# Nanobody replacements against a Caballeronia DUF3331 protein

The target, a DUF3331 domain-containing protein from Caballeronia, or possibly one domain of it: MGPAANGHVSITIRERLTSRTASVSWSDSQLGCFAEQVWSLGRARVEDVCSISGEHIARGDPVFRPRKMRPPAINERSVIAAHHVLDAPLAE

The starting binder, a 120-residue nanobody: QVQLQESGGGSVQAGGSLRLSCVASGSISSISGRDWYRQAPGKQRELVAGIYGGTKTYYGDFVKGRFTISRDNAKNTVYLQMDSLKPEDTAVYYCAAIQKRSSYGFDRYWGHGTQVTVSS

Modelled complex:
Amino acid sequence: MGPAANGHVSITIRERLTSRTASVSWSDSQLGCFAEQVWSLGRARVEDVCSISGEHIARGDPVFRPRKMRPPAINERSVIAAHHVLDAPLAE
Amino acid sequence: QVQLQESGGGSVQAGGSLRLSCVASGSISSISGRDWYRQAPGKQRELVAGIYGGTKTYYGDFVKGRFTISRDNAKNTVYLQMDSLKPEDTAVYYCAAIQKRSSYGFDRYWGHGTQVTVSS
């Protein structure tokens, strides 16, 4: 049989907070959820997969990721391709 | 549900070529991406190549330049042309499909895999 189980991650861009930050709702059917979490613009540190679309992310690509927190969030390594956030209207 | 069937695997000498195919069937209208992954014994599955959206292609760092992904939309088939094969390319190759949900998020479906063996 194929190796990976189908998990369900749901991400909603709630609003853009600044040009570099957004309020994001995140949930995973197995891990839990954040009703609201701040994600910030950066560059991919490693090859990855976009959490919204499943598209490939190359090292150095523009991404949004959860803002660092203590203790680390369960989704601290999640990324989304930046265009998903940048297409959303900026909150005013 | 999306069903994926790989074909084209086999044994080849180093320096040789193979073409893998993957046919998708089922609920295919919302597929947004098609990928190839591979897994050698004792190693983690790794991305080989993919197509997302219309024509955006991408490759794992280790295969850039030797492999080419392409697709035939009329046949719901993606291909992986593998040239200049090395023994290190020996693995089970899996195709995958990315299906977008109407809410944000996606599901990934996997084929059963096809063995590629490259002898020195």

The target site spans the N-terminal loop, the strand from His8 to Ile13, and the strands and loops from Glu47 to Arg59, with Arg77, His84 and Ala88 also taking part. Numbering is sequential along each chain and follows no antibody scheme.

Every structure here, and every gain, loss or tie, is a computed estimate rather than a measurement. Each round makes one replacement in the baseline, the best design so far. The first baseline is the starting binder, which has no reliable placement on the target.

## Round 1: F106E

What happens when the binder's CDR3 residue Phe106, whose contacts are unknown at this stage, becomes glutamate?

Result: Predicted affinity decreases, and the baseline stays. The variant's placement is also uncertain, so no contact explains the cost of trading a ring for a negative charge.

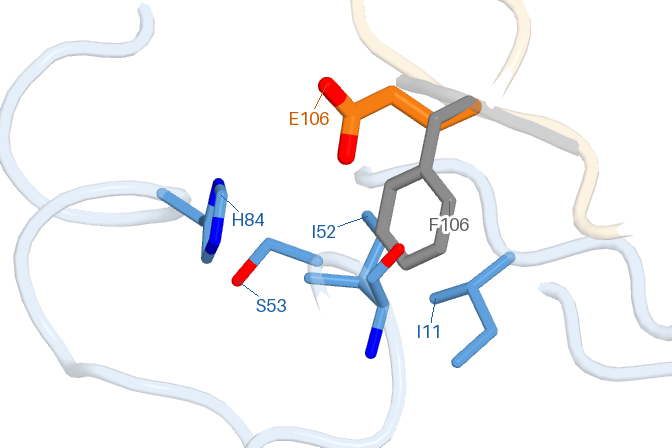
F106E near target Ile11, Ile52, Ser53 and His84, with the old binder overlaid on the new pose, the old side chain gray, the new one orange and target residues blue. The close-ups each come from a single predicted structure, whose polar contacts are dashed; a bond that most other predictions lack is treated as absent in the text.

## Round 2: K100R

Binder Lys100, also in CDR3, has no established partner. How does arginine compare?

Result: The replacement is predicted to be neutral and is not kept. The positive charge is conserved, and the binding mode remains unresolved.

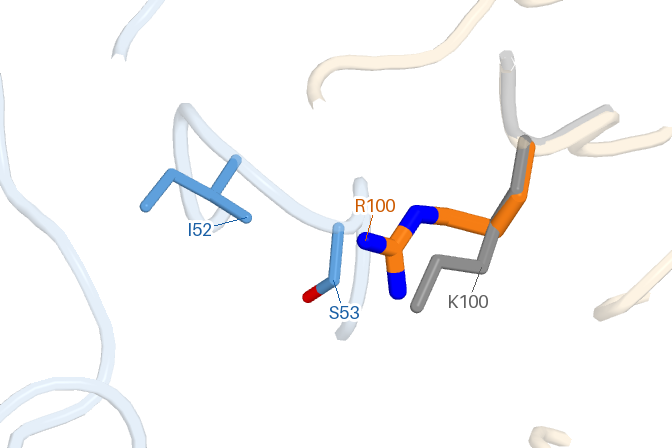
K100R beside target Ile52 and Ser53.

## Round 3: R108Y

What does tyrosine do in place of the binder's Arg108, another CDR3 residue with undefined contacts?

Result: Computed binding holds level, so arginine stays. No dependable pose emerges, though the tie suggests that this charge is dispensable.

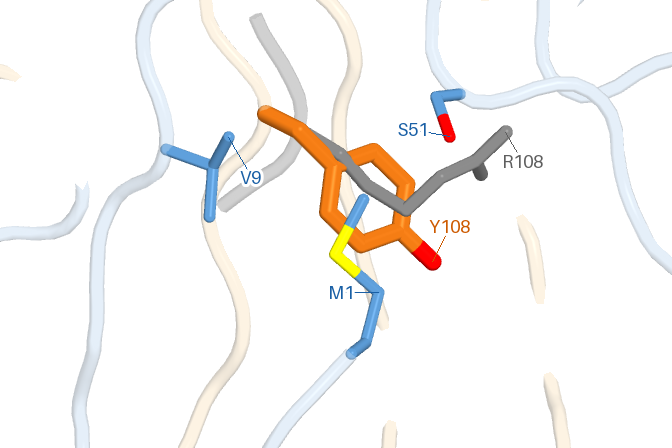
R108Y with target Met1, Val9 and Ser51, the old binder overlaid on the new pose.

## Round 4: I98V

Binder Ile98, near the start of CDR3, has no assignable contacts. What follows from shortening it to valine?

Result: The variant ranks about the same and is set aside. Removing one carbon from this greasy side chain leaves the placement just as uncertain.

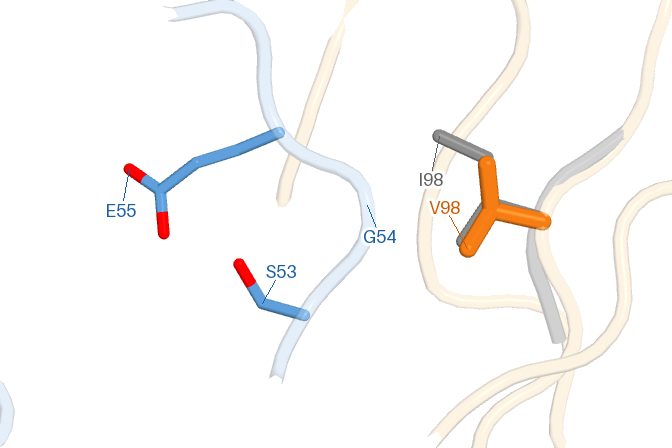
I98V near target Ser53, Gly54 and Glu55.

## Round 5: Y104L

How does leucine fare in place of the binder's CDR3 Tyr104, whose partners are unknown?

Result: Predicted affinity is essentially unchanged, and tyrosine remains. Without a trustworthy complex, the tie says little about the ring or its hydroxyl.

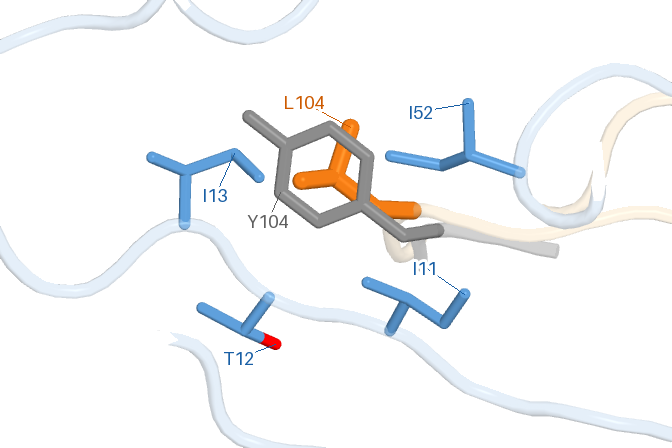
Y104L alongside target Ile11, Thr12, Ile13 and Ile52.

## Round 6: Y52R

Binder Tyr52 sits in CDR2, with no defined contacts. What happens when it becomes arginine?

Result: Computed binding goes up, and Y52R becomes the baseline. The nanobody now has a credible pose, in which Arg52 hydrogen-bonds to the backbone of target Gly54. Glycine leaves its backbone accessible, and a long, flexible hydrogen-bond donor probably suits such a spot.

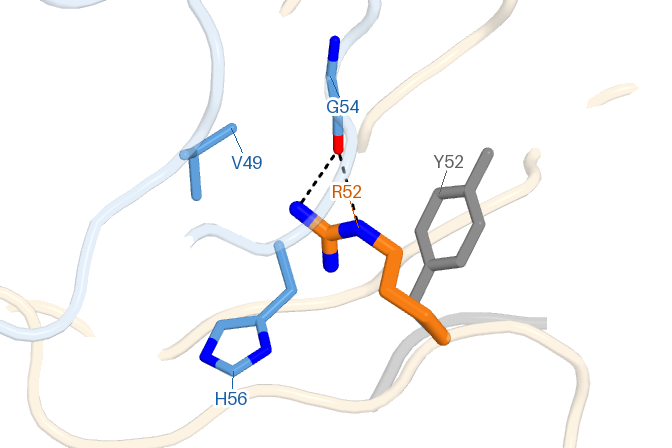
Y52R with target Val49, Gly54 and His56, the old binder overlaid on the new pose.

## Round 7: D35Y

In CDR1, binder Asp35 only grazes target Val49. What does the bulkier tyrosine do there?

Result: The replacement is predicted to be deleterious and is dropped. Tyr35 rests against target Val49 and Gly54 and hydrogen-bonds to the Gly54 backbone. The pose shifts, and binder Arg101 gains bonds to target Ser10 and Ile11, but binder Arg52 loses its bond to Gly54 and binder Asp61 its packing against target Arg59. The ring may displace more useful interactions than it supplies.

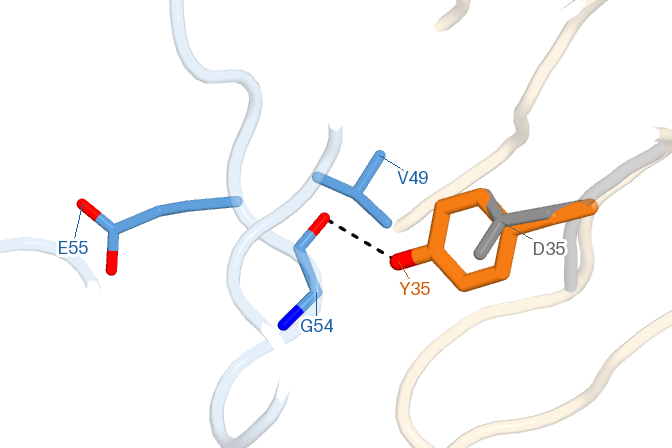
D35Y with target Val49, Gly54 and Glu55, the old binder overlaid on the new pose.

## Round 8: R108L

Binder Arg108 now brushes target Asn6, Gly7 and Val49. How does leucine compare?

Result: The variant scores level with the baseline and is not adopted. Leu108 still skims Asn6 and Gly7. Binder Ile98 gains contact with target Gly54, while binder Trp110 leaves target Ala4. As with tyrosine, the side chain appears to contribute little.

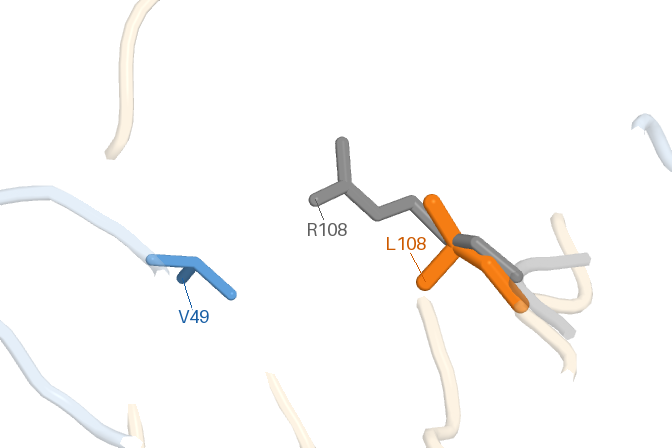
R108L next to target Val49.

## Round 9: R52F

Binder Arg52 hydrogen-bonds to the backbone of target Gly54. What happens with phenylalanine?

Result: Predicted affinity decreases, so Arg52 is retained. Phe52 lies against target Ser53 and Glu55, but cannot supply the hydrogen bond. The pose moves, separating binder Gln44 from target Arg77. Since tyrosine also ranks worse than arginine, this position seems to prefer a flexible, charged donor to a ring.

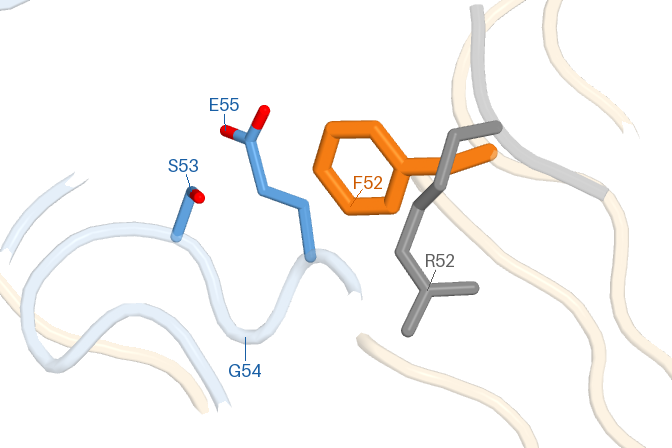
R52F with target Ser53, Gly54 and Glu55, the old binder overlaid on the new pose.

## Round 10: R108K

What if binder Arg108, in light contact with target Asn6, Gly7 and Val49, becomes lysine?

Result: Computed binding goes down, and the baseline is unchanged. Lys108 forms a backbone-to-backbone hydrogen bond with target Val9 in a shifted pose. Binder Leu47 trades target Glu47 and Asp48 for Val49, and binder Asp61 loses its packing against target Arg59. These contacts do not clearly explain why lysine costs more than leucine or tyrosine.

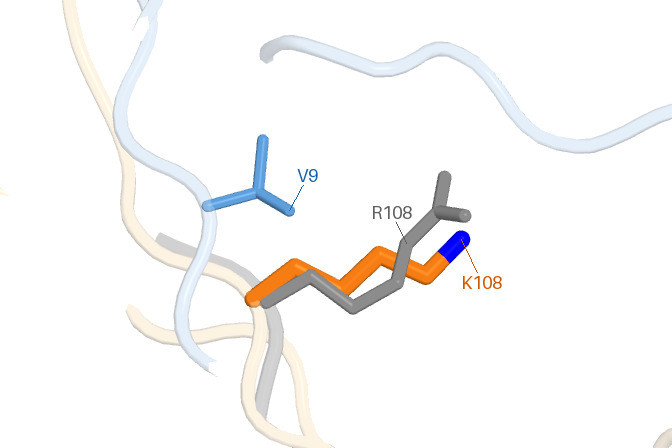
R108K beside target Val9, the old binder overlaid on the new pose.

## Round 11: D107E

The binder's CDR3 Asp107 hydrogen-bonds to target His8. What is the effect of lengthening it to glutamate?

Result: The variant ranks worse, and aspartate stays. Glu107 keeps the bond and adds packing against His8, while binder Asp61 again loses its packing against target Arg59. The extra length may nudge the wider interface, though the local contacts show no defect.

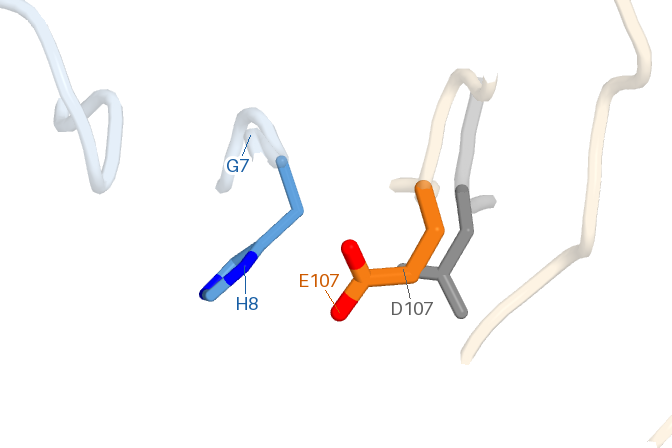
D107E with target Gly7 and His8.

## Round 12: Y58Q

In CDR2, binder Tyr58 leans against target His56. How does glutamine fare?

Result: Predicted affinity decreases sharply, and the replacement is discarded. The complex can no longer be modelled reliably. A flexible amide probably cannot replace the broad, flat surface that tyrosine offers the histidine.

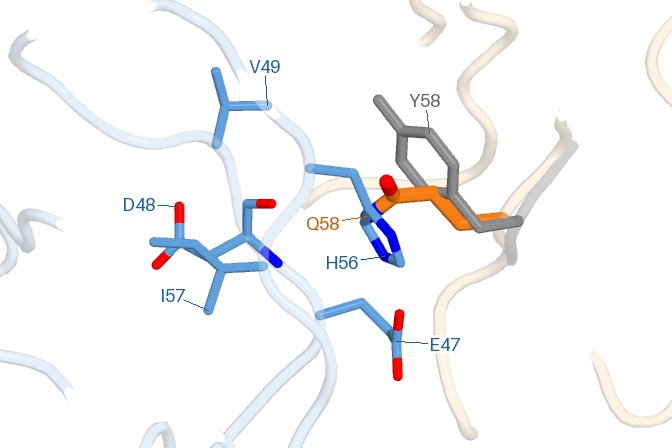
Y58Q near target Glu47, Asp48, Val49, His56 and Ile57, the variant overlaid on the earlier pose.

## Round 13: F106N

Binder Phe106 now lies along target Ser51, Ile52, Ser53 and Gly54. What happens when it becomes asparagine?

Result: The variant scores far below the baseline and is not kept. Its placement becomes uncertain. Together with the glutamate result, this suggests that a polar side chain sits poorly beside the hydrophobic target Ile52.

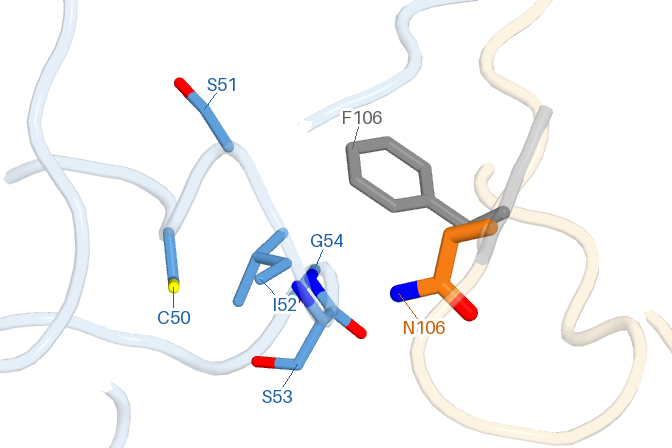
F106N with target Cys50, Ser51, Ile52, Ser53 and Gly54, the variant overlaid on the earlier pose.

## Round 14: G105P

The binder's CDR3 Gly105 makes glancing contact with target Ile52. What does proline do here?

Result: Computed binding goes down steeply, so glycine remains. No convincing pose survives. Proline restricts the backbone and removes its amide hydrogen, which may prevent the loop from taking the shape it needs.

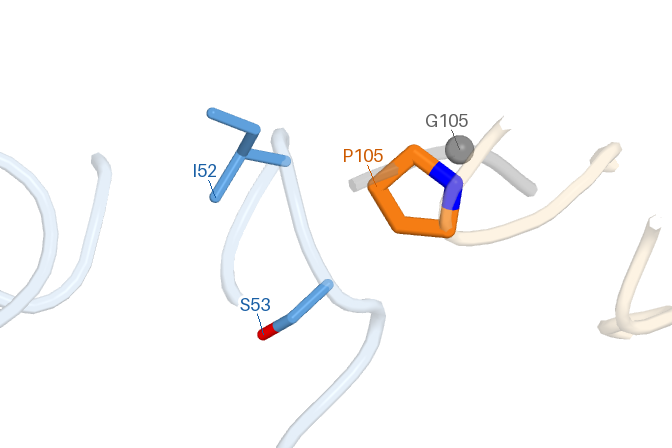
G105P beside target Ile52 and Ser53.

## Round 15: Y58L

How does leucine compare with binder Tyr58 as a partner for target His56?

Result: The replacement is predicted to be strongly deleterious, and Tyr58 stays. The binding mode again becomes unclear. Neither a polar nor an aliphatic substitute serves, pointing to tyrosine's aromatic shape, although its hydroxyl could also matter.

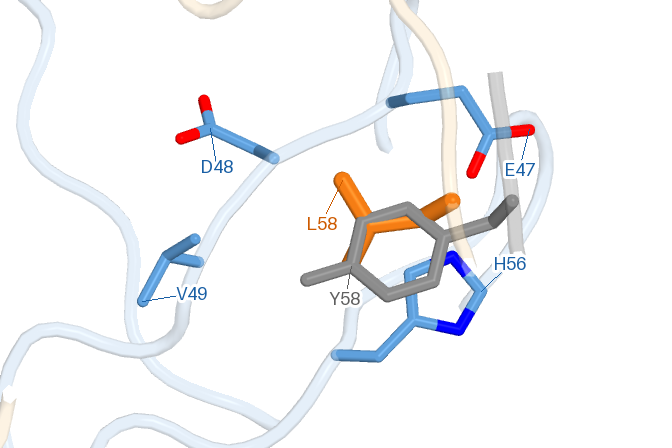
Y58L near target Glu47, Asp48, Val49 and His56, the variant overlaid on the earlier pose.

## Round 16: F106A

What happens when binder Phe106, which covers target Ser51 through Gly54, becomes alanine?

Result: Predicted affinity increases greatly, and F106A joins the baseline. Ala106 keeps contact with target Ile52 and makes a backbone-to-backbone hydrogen bond with target Ile11. As the pose shifts, binder Tyr37 bonds to target Asp48, and binder Leu47 and Arg52 settle against target Val49 and Gly54, respectively. Some packing is lost, including that of binder Tyr109 and Trp110 against target Asn6 and Ala4. A small nonpolar side chain probably lets CDR3 approach the target strand, without the polarity that asparagine or glutamate would bring next to Ile52.

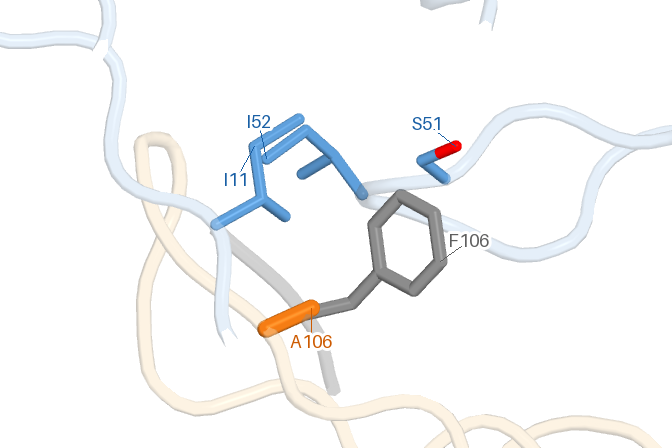
F106A with target Ile11, Ser51 and Ile52, the old binder overlaid on the new pose.

## The design with Y52R and F106A

The best design overall carries these two replacements and ranks far better than the start, with moderate confidence in its predicted interface.

Its sequence: QVQLQESGGGSVQAGGSLRLSCVASGSISSISGRDWYRQAPGKQRELVAGIRGGTKTYYGDFVKGRFTISRDNAKNTVYLQMDSLKPEDTAVYYCAAIQKRSSYGADRYWGHGTQVTVSS

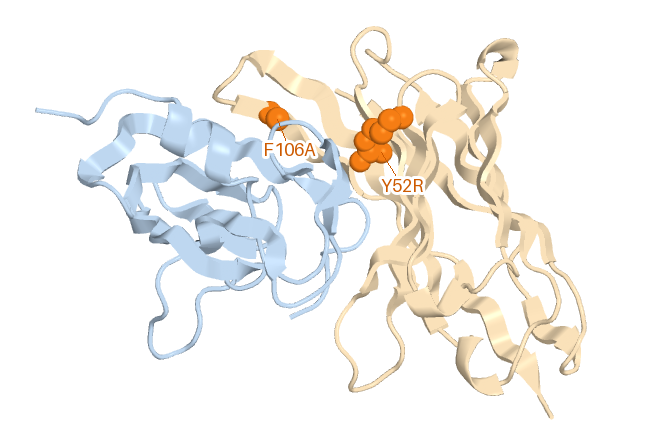
The whole final complex, with the target pale blue, the binder pale orange and the side chains at Y52R and F106A as orange spheres.

## What does this target want from a binder?

The predictions favor a binder that runs its backbone alongside the target's N-terminal strand. Binder Tyr104, Ala106, Arg108, Trp110 and Gly111 form backbone hydrogen bonds with target Ile13, Ile11, Val9, Gly7 and Asn6, respectively. Binder Asp107 adds side-chain bonds to target His8 and Ser10, and binder Arg101 to Ser10 and Thr12. Along this stretch of the binder, the preference is for a small nonpolar residue at 106, glycine over proline at 105, and aspartate over glutamate at 107.

On the neighboring patch, the models favor binder Arg52 as a donor to the target Gly54 backbone, and the ring of binder Tyr58 against target Val49 and His56. Framework residues lend support, though none is varied here: binder Tyr37 bonds to target Asp48, Gln44 to target Arg77, and Asp61 forms a salt bridge with target Arg59.

Binder position 108 tolerates leucine or tyrosine. The ties at 98, 100 and 104 are weaker evidence, because they come from designs without a reliable pose.

The predictions argue against polar or bulky side chains at binder position 106, aromatic rings at 35 or 52, lysine at 108, and removing the ring at 58. Added local contacts can accompany lower predicted affinity, so each replacement is best judged across the whole interface.